# Substitutions in a nanobody against a RelE/ParE family toxin

The target is a type II toxin-antitoxin system RelE/ParE family toxin from Bacteroidota.

Target sequence: MADYAFLFVPIAANEYEEAFRWYEEKSVIAADGFIVAVQEAVNAVCTHPERYRNTYKNLRELTLKKYPFNLIYYIDELNKLIIIVSIYHHKRNPRRKYTKKR

Starting nanobody, numbered sequentially along the chain: QVQLVESGGGSVQAGGSLRLSCAASGYLLSFNAMAWFRQAPGKGDERVAVIRILTRRTNYADSVKGRFTISQDNAKNTVYLQMNSLKPEDTALYYCASTNSPNDDFSNGNWGQGTQVTVSS

Predicted complex (target, then binder):
């Protein structure tokens, strides 16, 4: 059972919807899988908030299964909330192909 | 504890319209999905419409497709059901629910007490 509730900040909710729409345009199956991957990640952090280590200040990070995104969050201990601040794609610079390795 | 309060029910003639509201005491962005259910006398519960809060994806029961629209207003923490072209068979207690369970399983979610909709011939 999850001990914490979650809350997406508006920017994170927008990032989630944008990513979902991107997959939906390519494949309904991929879009459905993306929803499941996000839900599983959110449930995991709500159940075990401190399992995923700090990567920057009070922010913690979890990689989605099968999708190149990280869930970035912090713990609001007072309110027993997992505050999701971003769903962040691993590759953010579309010009990397033209200018740098990767 | 999140509470859900429905409003907007009432009596209307067949062919009419109603808009139901479901106000949450917490943030909608804390839910995976919300849904409207209905229970007609002598019948089981029917899941009428579902919205995934974070993606805005919707699903409808076949009996209401094209007539009912589920929507959300995150600033007001409220979900709506716009019901058009109402039929006598739409007469039921309508109630909303929220869930964070996978596969939109509302069994252990939050439930409202409902608002009555009555459609006369």
């Amino acid at each position: 059972m999850a001990d914490y509730a979650f809350l997406f900040v508006p920017i994170a909710a927008n990032e989630y919807e944008e990513a979902f729409r991107w997959y939906e345009e390519k494949s309904v199956i991929a879009a459905d899988g993306f929803i499941v991957a996000v839900q599983e990640a959110v449930n995991a952090v709500c159940t075990h908030p401190e399992r995923y280590r700090n990567t920057y200040k009070n922010l913690r990070e979890l990689t989605l299964k099968k999708y190149p995104f990280n869930l970035i969050y912090y713990i609001d201990e007072l309110n027993k909330l997992i505050i999701i601040v971003s769903i962040y794609h691993h590759k953010r610079n579309p010009r990397r192909k033209y200018t740098k390795k990767r | 504890q999140v509470q859900l309060v429905e409003s907007g029910g009432g009596s209307v003639q067949a062919g009419g319209s109603l808009r139901l509201s479901c106000a949450a005491s917490g943030y909608l962005l804390s839910f995976n999905a919300m849904a409207w259910f209905r229970q007609a006398p002598g019948k089981g519960d029917e899941r009428v419409a579902v919205i995934r809060i974070l993606t805005r994806r919707t699903n409808y029961a076949d009996s209401v497709k094209g007539r009912f629209t589920i929507s959300q207003d995150n600033a007001k923490n409220t979900v709506y059901l716009q019901m058009n072209s109402l039929k006598p068979e739409d007469t039921a207690l309508y109630y909303c629910a929220s869930t964070n369970s996978p596969n939109d399983d509302f069994s252990n979610g939050n439930w409202g007490q409902g608002t009555q909709v009555t459609v006369s011939s």

Every structure and effect described here comes from a computed prediction, not from measurement.

## Round 1: Leu29Ile/Arg52Gln/Arg57Lys

In the binder's CDR1, Leu29 forms a backbone hydrogen bond with target Phe8 and rests against Phe8 and Ala13. In CDR2, Arg52 contacts target Ile35, while Arg57 lies against target Phe20 and forms a salt bridge with Asp32.

Predicted affinity decreases sharply, and the starting design remains the template. No reliable binding pose emerges, and the effects of the three substitutions cannot be separated.

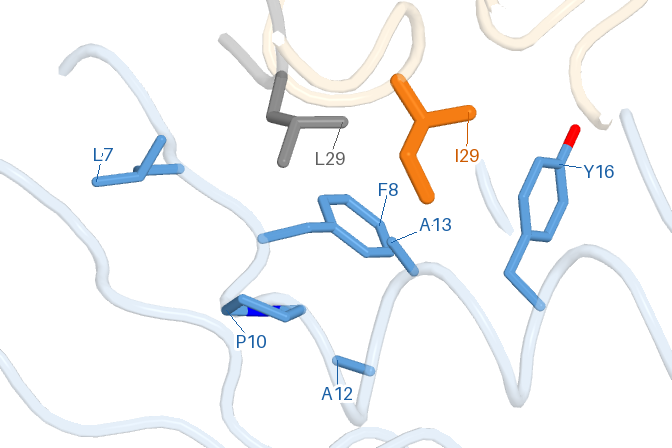
Leu29Ile near target Phe8 and Ala13, with the old side chain gray, the new one orange and target residues blue. Dashes in these pictures mark polar contacts in a single prediction; the text counts only contacts that most of the models share.

## Round 2: Leu29Asn/Thr55Gln/Pro102Val

Leu29 sits against target Phe8 and Ala13, and Thr55 in CDR2 against target Tyr16 and Phe20. Pro102 in CDR3 only grazes target Gln39.

Predicted affinity increases, and this variant becomes the template. Asn29 gives up Ala13 but keeps the backbone pairing and adds a hydrogen bond to the backbone of target Phe8. Gln55 hydrogen-bonds to target Tyr16, contacts Phe20 and Ile35, and bonds to Arg21 through its own backbone. Val102 brushes target Gln39 and Asn43. The added hydrogen bonds plausibly help, though no single substitution can take the credit.

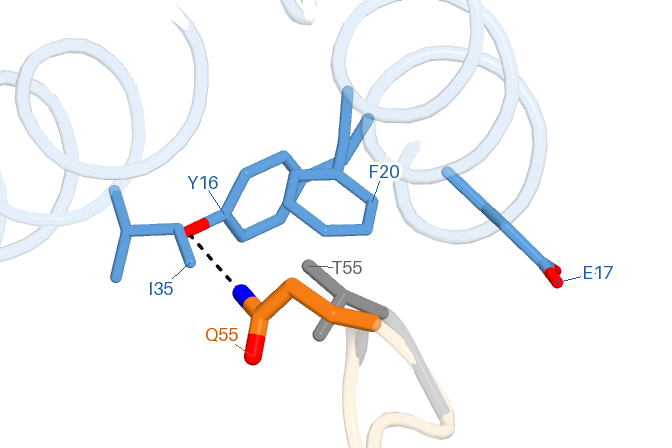
Thr55Gln with target Tyr16, Glu17, Phe20 and Ile35.

## Round 3: Asn29Met

Asn29 holds the backbone of Phe8, on a target strand, through both its main chain and its side chain.

With methionine, predicted affinity decreases greatly, so Asn29 stays. The binder can no longer be placed with confidence, perhaps because methionine cannot reproduce the amide's hydrogen bond.

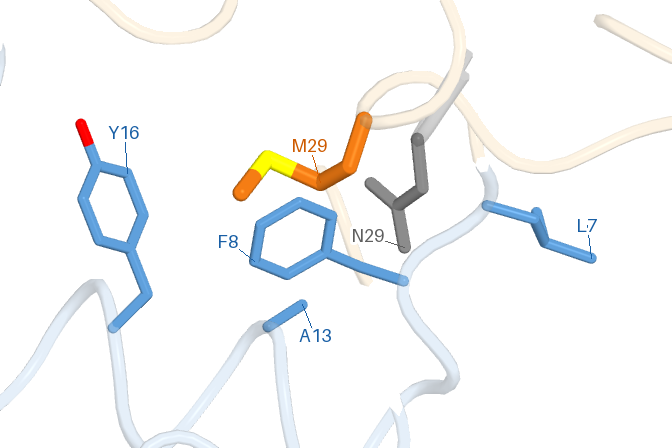
Asn29Met beside target Leu7, Phe8 and Ala13.

## Round 4: Asn29Ile/Gln55Thr/Arg57Lys

Asn29 bonds to target Phe8, and Gln55 to target Tyr16 and Arg21. In this template, Arg57 lies on target Phe20 and pairs with both Glu24 and Asp32.

The result is a large decrease in predicted affinity, and the template stands. There is no dependable pose to inspect, but removing both hydrogen-bonding amides may contribute.

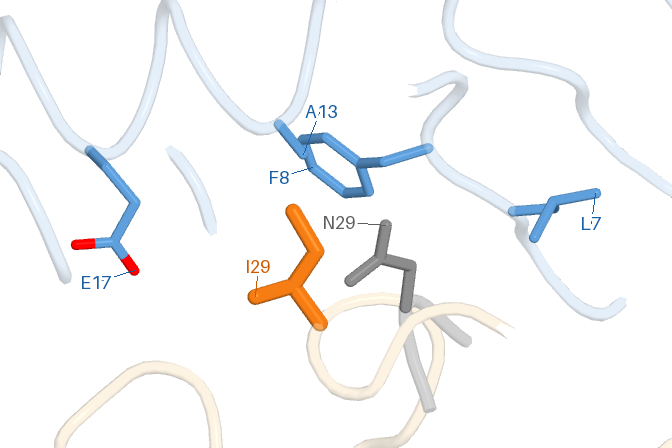
Asn29Ile near target Leu7, Phe8 and Ala13.

## Round 5: Asn29Ser/Leu54Phe/Arg57Lys

Leu54 in CDR2 nestles against target Phe8 and Tyr16. Asn29 bonds to the target strand, and Arg57 meets target Phe20, Glu24 and Asp32.

Predicted affinity decreases steeply, and the combination is dropped. Without a credible model of the complex, the loss cannot be traced to any one substitution.

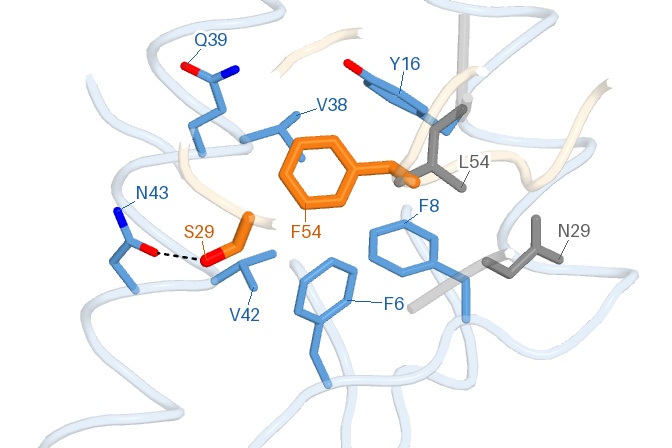
Leu54Phe and Asn29Ser with target Phe6, Phe8, Tyr16 and Gln39.

## Round 6: Asn32Ala

Asn32 in CDR1 touches both Phe6 on the target strand and Gln39 on a target helix.

Predicted affinity decreases, so the template keeps Asn32. Alanine scarcely reaches either residue, which suggests that it is too small to fill this space.

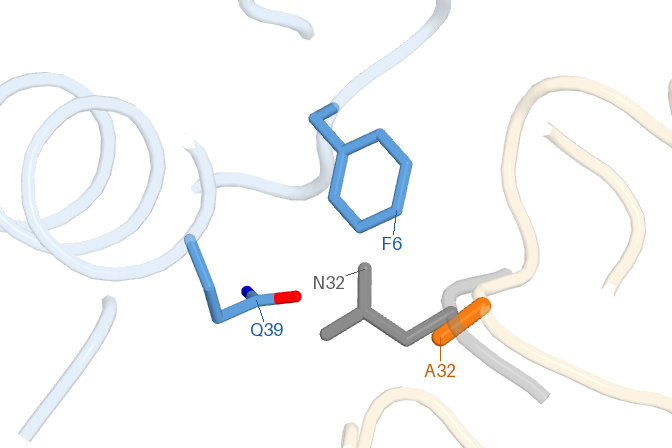
Asn32Ala with target Phe6 and Gln39.

## Round 7: Asn32Asp/Arg56Gly/Asn100Ile

Asn32 contacts target Phe6 and Gln39, Arg56 in CDR2 lies against target Glu17, and Asn100 in CDR3 also meets Phe6.

A large decrease in predicted affinity leaves the template as it is. The pose is uncertain. Adding an acid while removing an arginine may suit this partly acidic site poorly, but neither change is tested alone.

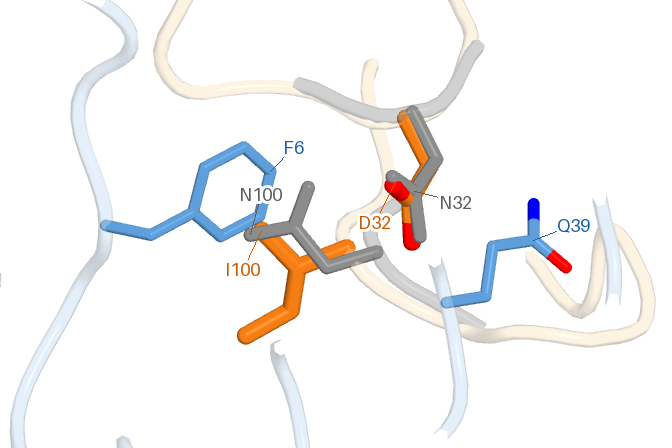
Asn32Asp and Asn100Ile near target Phe6 and Gln39.

## Round 8: Asn29Val

Asn29 rests against target Phe8 and hydrogen-bonds to its backbone.

Valine decreases predicted affinity markedly and is not kept. The binder shifts, leaving Val29 against target Ala13. Binder Tyr27 gains target Pro10 and Ala13, and binder Ser30 trades its bond to target Phe6 for contact with Phe8. Binder Asn32 and Leu54 lose target Phe6 and Phe8, respectively. Position 29 thus appears to help align both loops on the strand.

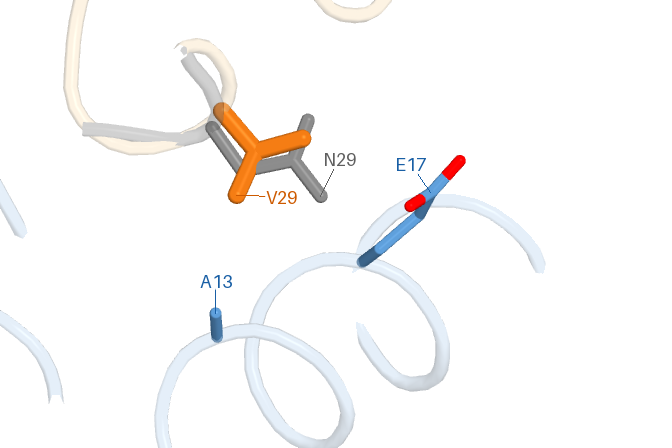
Overlay of Asn29Val with target Ala13 and Glu17.

## Round 9: Arg57Pro

Arg57 leans on target Phe20 and forms salt bridges with Glu24 and Asp32.

Predicted affinity decreases strongly, and Arg57 is retained. No convincing pose is found. Proline removes the charge and the long side chain while constraining the backbone, and any of these could matter.

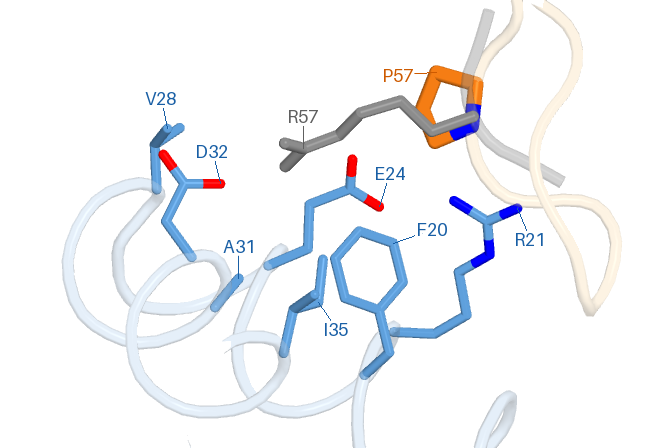
Arg57Pro with target Phe20, Glu24 and Asp32.

## Round 10: Ser30Tyr

Ser30 in CDR1 hydrogen-bonds to the backbone of target Phe6.

Tyrosine brings a large decrease in predicted affinity, so serine stays. The binder's placement is unresolved. Tyrosine also has a hydroxyl, but its ring probably holds that group too far out to make the same bond.

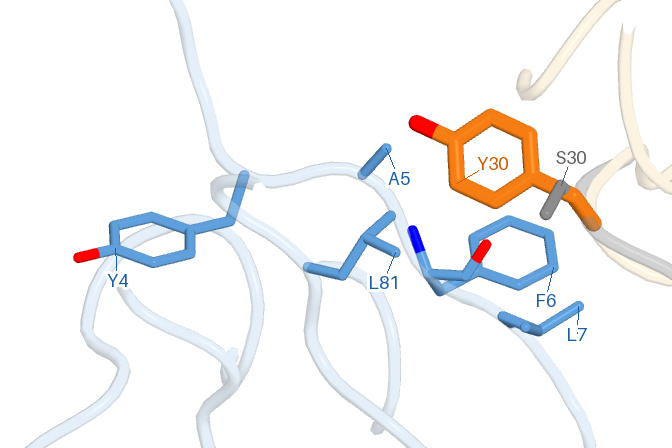
Overlay of Ser30Tyr with target Tyr4, Ala5, Phe6 and Leu7.

## Round 11: Asn29Leu

This substitution restores the starting residue where Asn29 bonds to target Phe8.

Predicted affinity decreases sharply, and the template is unchanged. No trustworthy pose results, although leucine pairs with the strand in the starting design. Its effect apparently depends on binder positions 55 and 102, in a way the contacts do not explain.

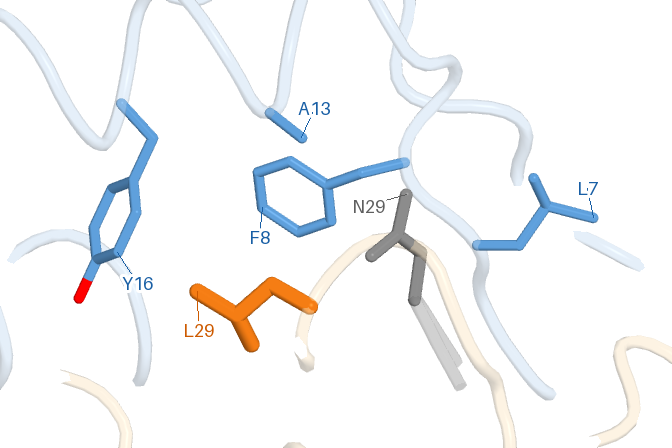
Asn29Leu beside target Phe8, Ala13 and Tyr16.

## Round 12: Ser30Leu/Arg57Val/Val102Thr

Ser30 bonds to target Phe6, Arg57 engages target Phe20, Glu24 and Asp32, and Val102 skims target Gln39 and Asn43.

Together these substitutions greatly decrease predicted affinity, and none is carried forward. The complex is too uncertain to interpret, but leucine cannot supply serine's hydrogen bond, nor valine arginine's salt bridges, so both are plausible causes.

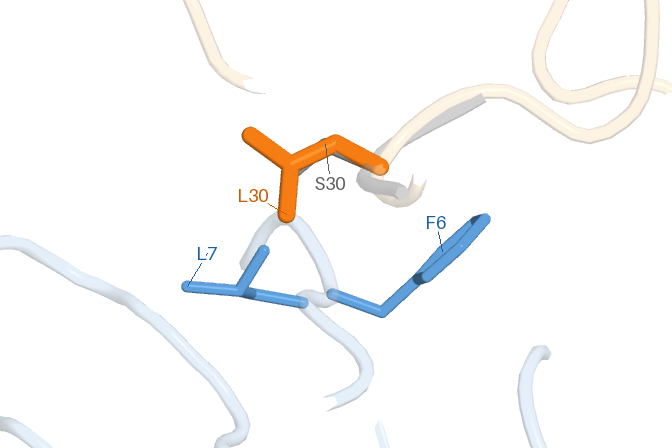
Overlay of Ser30Leu with target Phe6 and Leu7.

## Round 13: Ser30Phe

The small hydroxyl side chain of Ser30 meets the target backbone at Phe6.

Predicted affinity decreases by a wide margin, and Ser30 remains. The binder adopts a different pose, with Phe30 against target Phe6, Gln39 and Val42 and its backbone bonded to Gln39. As with tyrosine, the original arrangement seems unable to accommodate a ring here.

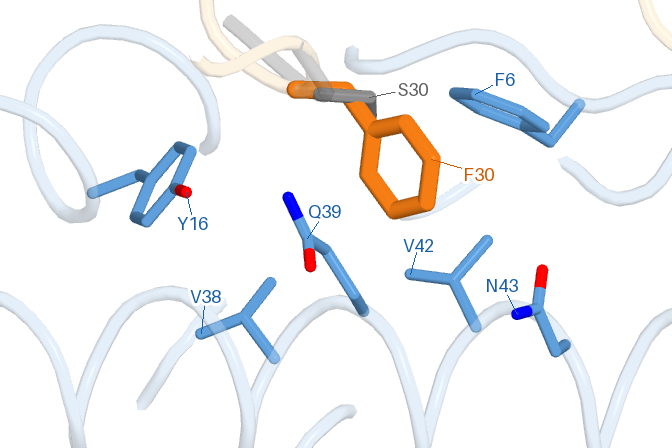
Overlay of Ser30Phe with target Phe6, Gln39 and Val42.

## Round 14: Phe31Tyr/Leu54His/Val102Asn

Phe31 in CDR1 makes only glancing contact with target Phe6, as Val102 does with target Gln39 and Asn43. Leu54 sits against target Phe8 and Tyr16.

Predicted affinity decreases, so the template holds. Tyr31 and His54 touch the same residues as their predecessors. Asn102 contacts target Gln39 and hydrogen-bonds to Asn43, while binder Asn32 loses target Phe6. That loss, or placing a polar histidine among aromatic rings, may outweigh the new bond.

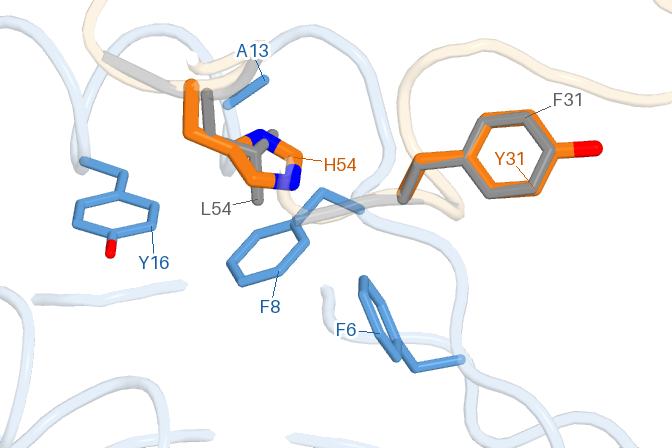
Leu54His and Phe31Tyr with target Phe6, Phe8 and Tyr16.

## Round 15: Asn29Leu/Asn32Thr/Gln55Asp

Asn29 bonds to target Phe8, and Asn32 touches target Phe6 and Gln39. Gln55 reaches target Tyr16, Phe20, Arg21 and Ile35.

The decrease in predicted affinity is large, and the variant is set aside. It has no well-defined pose. Asn29Leu does similar damage alone, so little can be inferred about the other two substitutions.

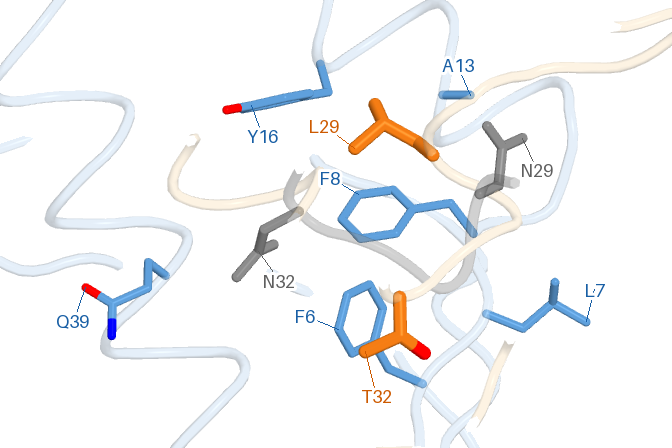
Asn29Leu and Asn32Thr near target Phe6, Phe8 and Gln39.

## Round 16: Arg52Lys

In the template, Arg52 only just reaches Ile35 on a target helix.

Predicted affinity increases, and Lys52 joins the template. Lysine keeps the positive charge and settles against Ile35, possibly because its slimmer tip lets the hydrocarbon part of the side chain fit more closely.

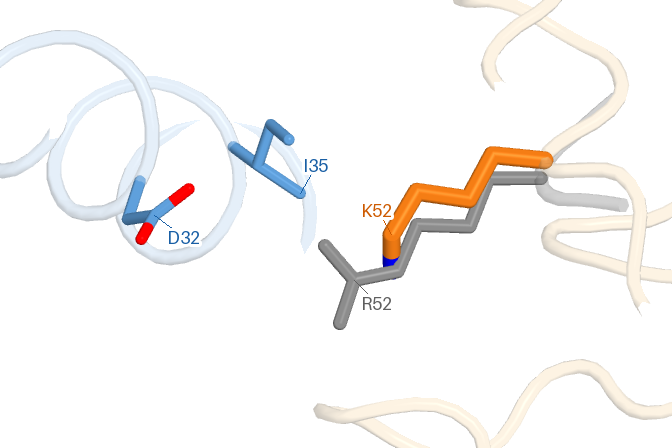
Arg52Lys with target Asp32 and Ile35.

## Round 17: Leu54Phe

Leu54 contacts Phe8 on the target strand and Tyr16 on a target helix.

Phenylalanine increases predicted affinity and is carried forward. Its ring keeps those contacts and extends to target Phe6 and Ala13, probably filling this hydrophobic patch more completely. The same substitution appears in round 5, where Asn29Ser, Arg57Lys or both may mask its benefit, although that variant also lacks Lys52.

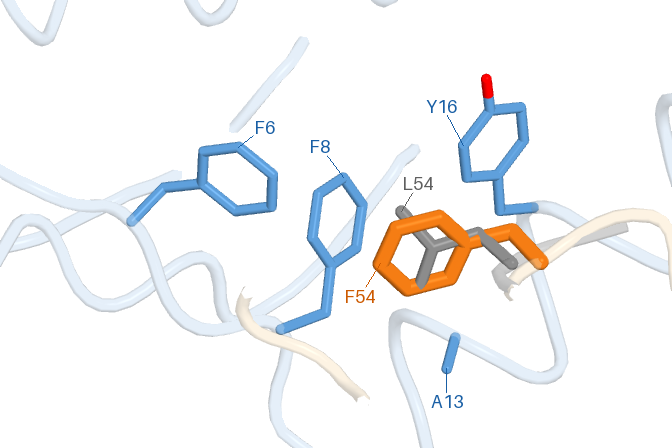
Leu54Phe among target Phe6, Phe8, Ala13 and Tyr16.

## The design with Leu29Asn/Arg52Lys/Leu54Phe/Thr55Gln/Pro102Val

The best design combines the substitutions of rounds 2, 16 and 17. Its predicted affinity is far higher than that of the starting nanobody, and its interface is modelled with confidence.

Final sequence: QVQLVESGGGSVQAGGSLRLSCAASGYLNSFNAMAWFRQAPGKGDERVAVIKIFQRRTNYADSVKGRFTISQDNAKNTVYLQMNSLKPEDTALYYCASTNSVNDDFSNGNWGQGTQVTVSS

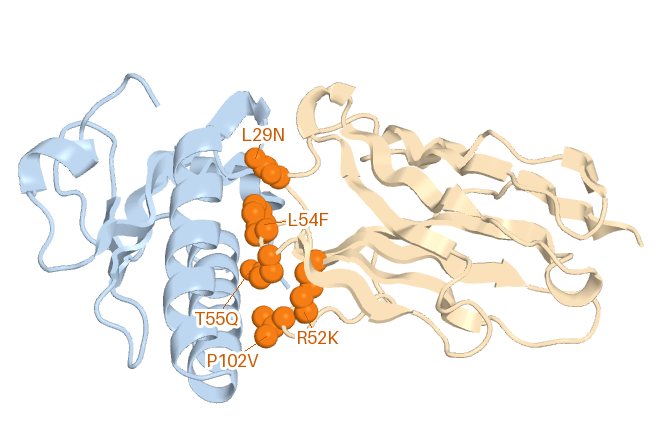
The whole complex, with the target pale blue, the binder pale orange and side chains that differ from the start as orange spheres.

## What this target wants from a binder

Along the target strand from Phe6 to Phe8, the predictions favor compact polar CDR1 residues that hydrogen-bond to the backbone: Asn29 and Ser30. Around them, binder Tyr27 covers target Leu7, Asn32 spans target Phe6 and Gln39, and Asn100 also meets Phe6.

In CDR2, they favor a nonpolar aromatic ring at 54 between the target's strand and helix, and lysine at 52. Glutamine at 55, bonded to target Tyr16, is supported only as part of a combination, as is Val102 in CDR3, which ends up against target Gln39 and Glu40. Binder Arg56 and Arg57 supply positive charge opposite target Glu17 and Asp32.

The predictions disfavor replacing Asn29 with a hydrophobic residue, adding bulk at 30 and shrinking 32 to alanine. Every variant lacking Arg57 also fares poorly, though only proline is tested alone. New contacts appear most useful when they leave the backbone pairing with the target strand intact.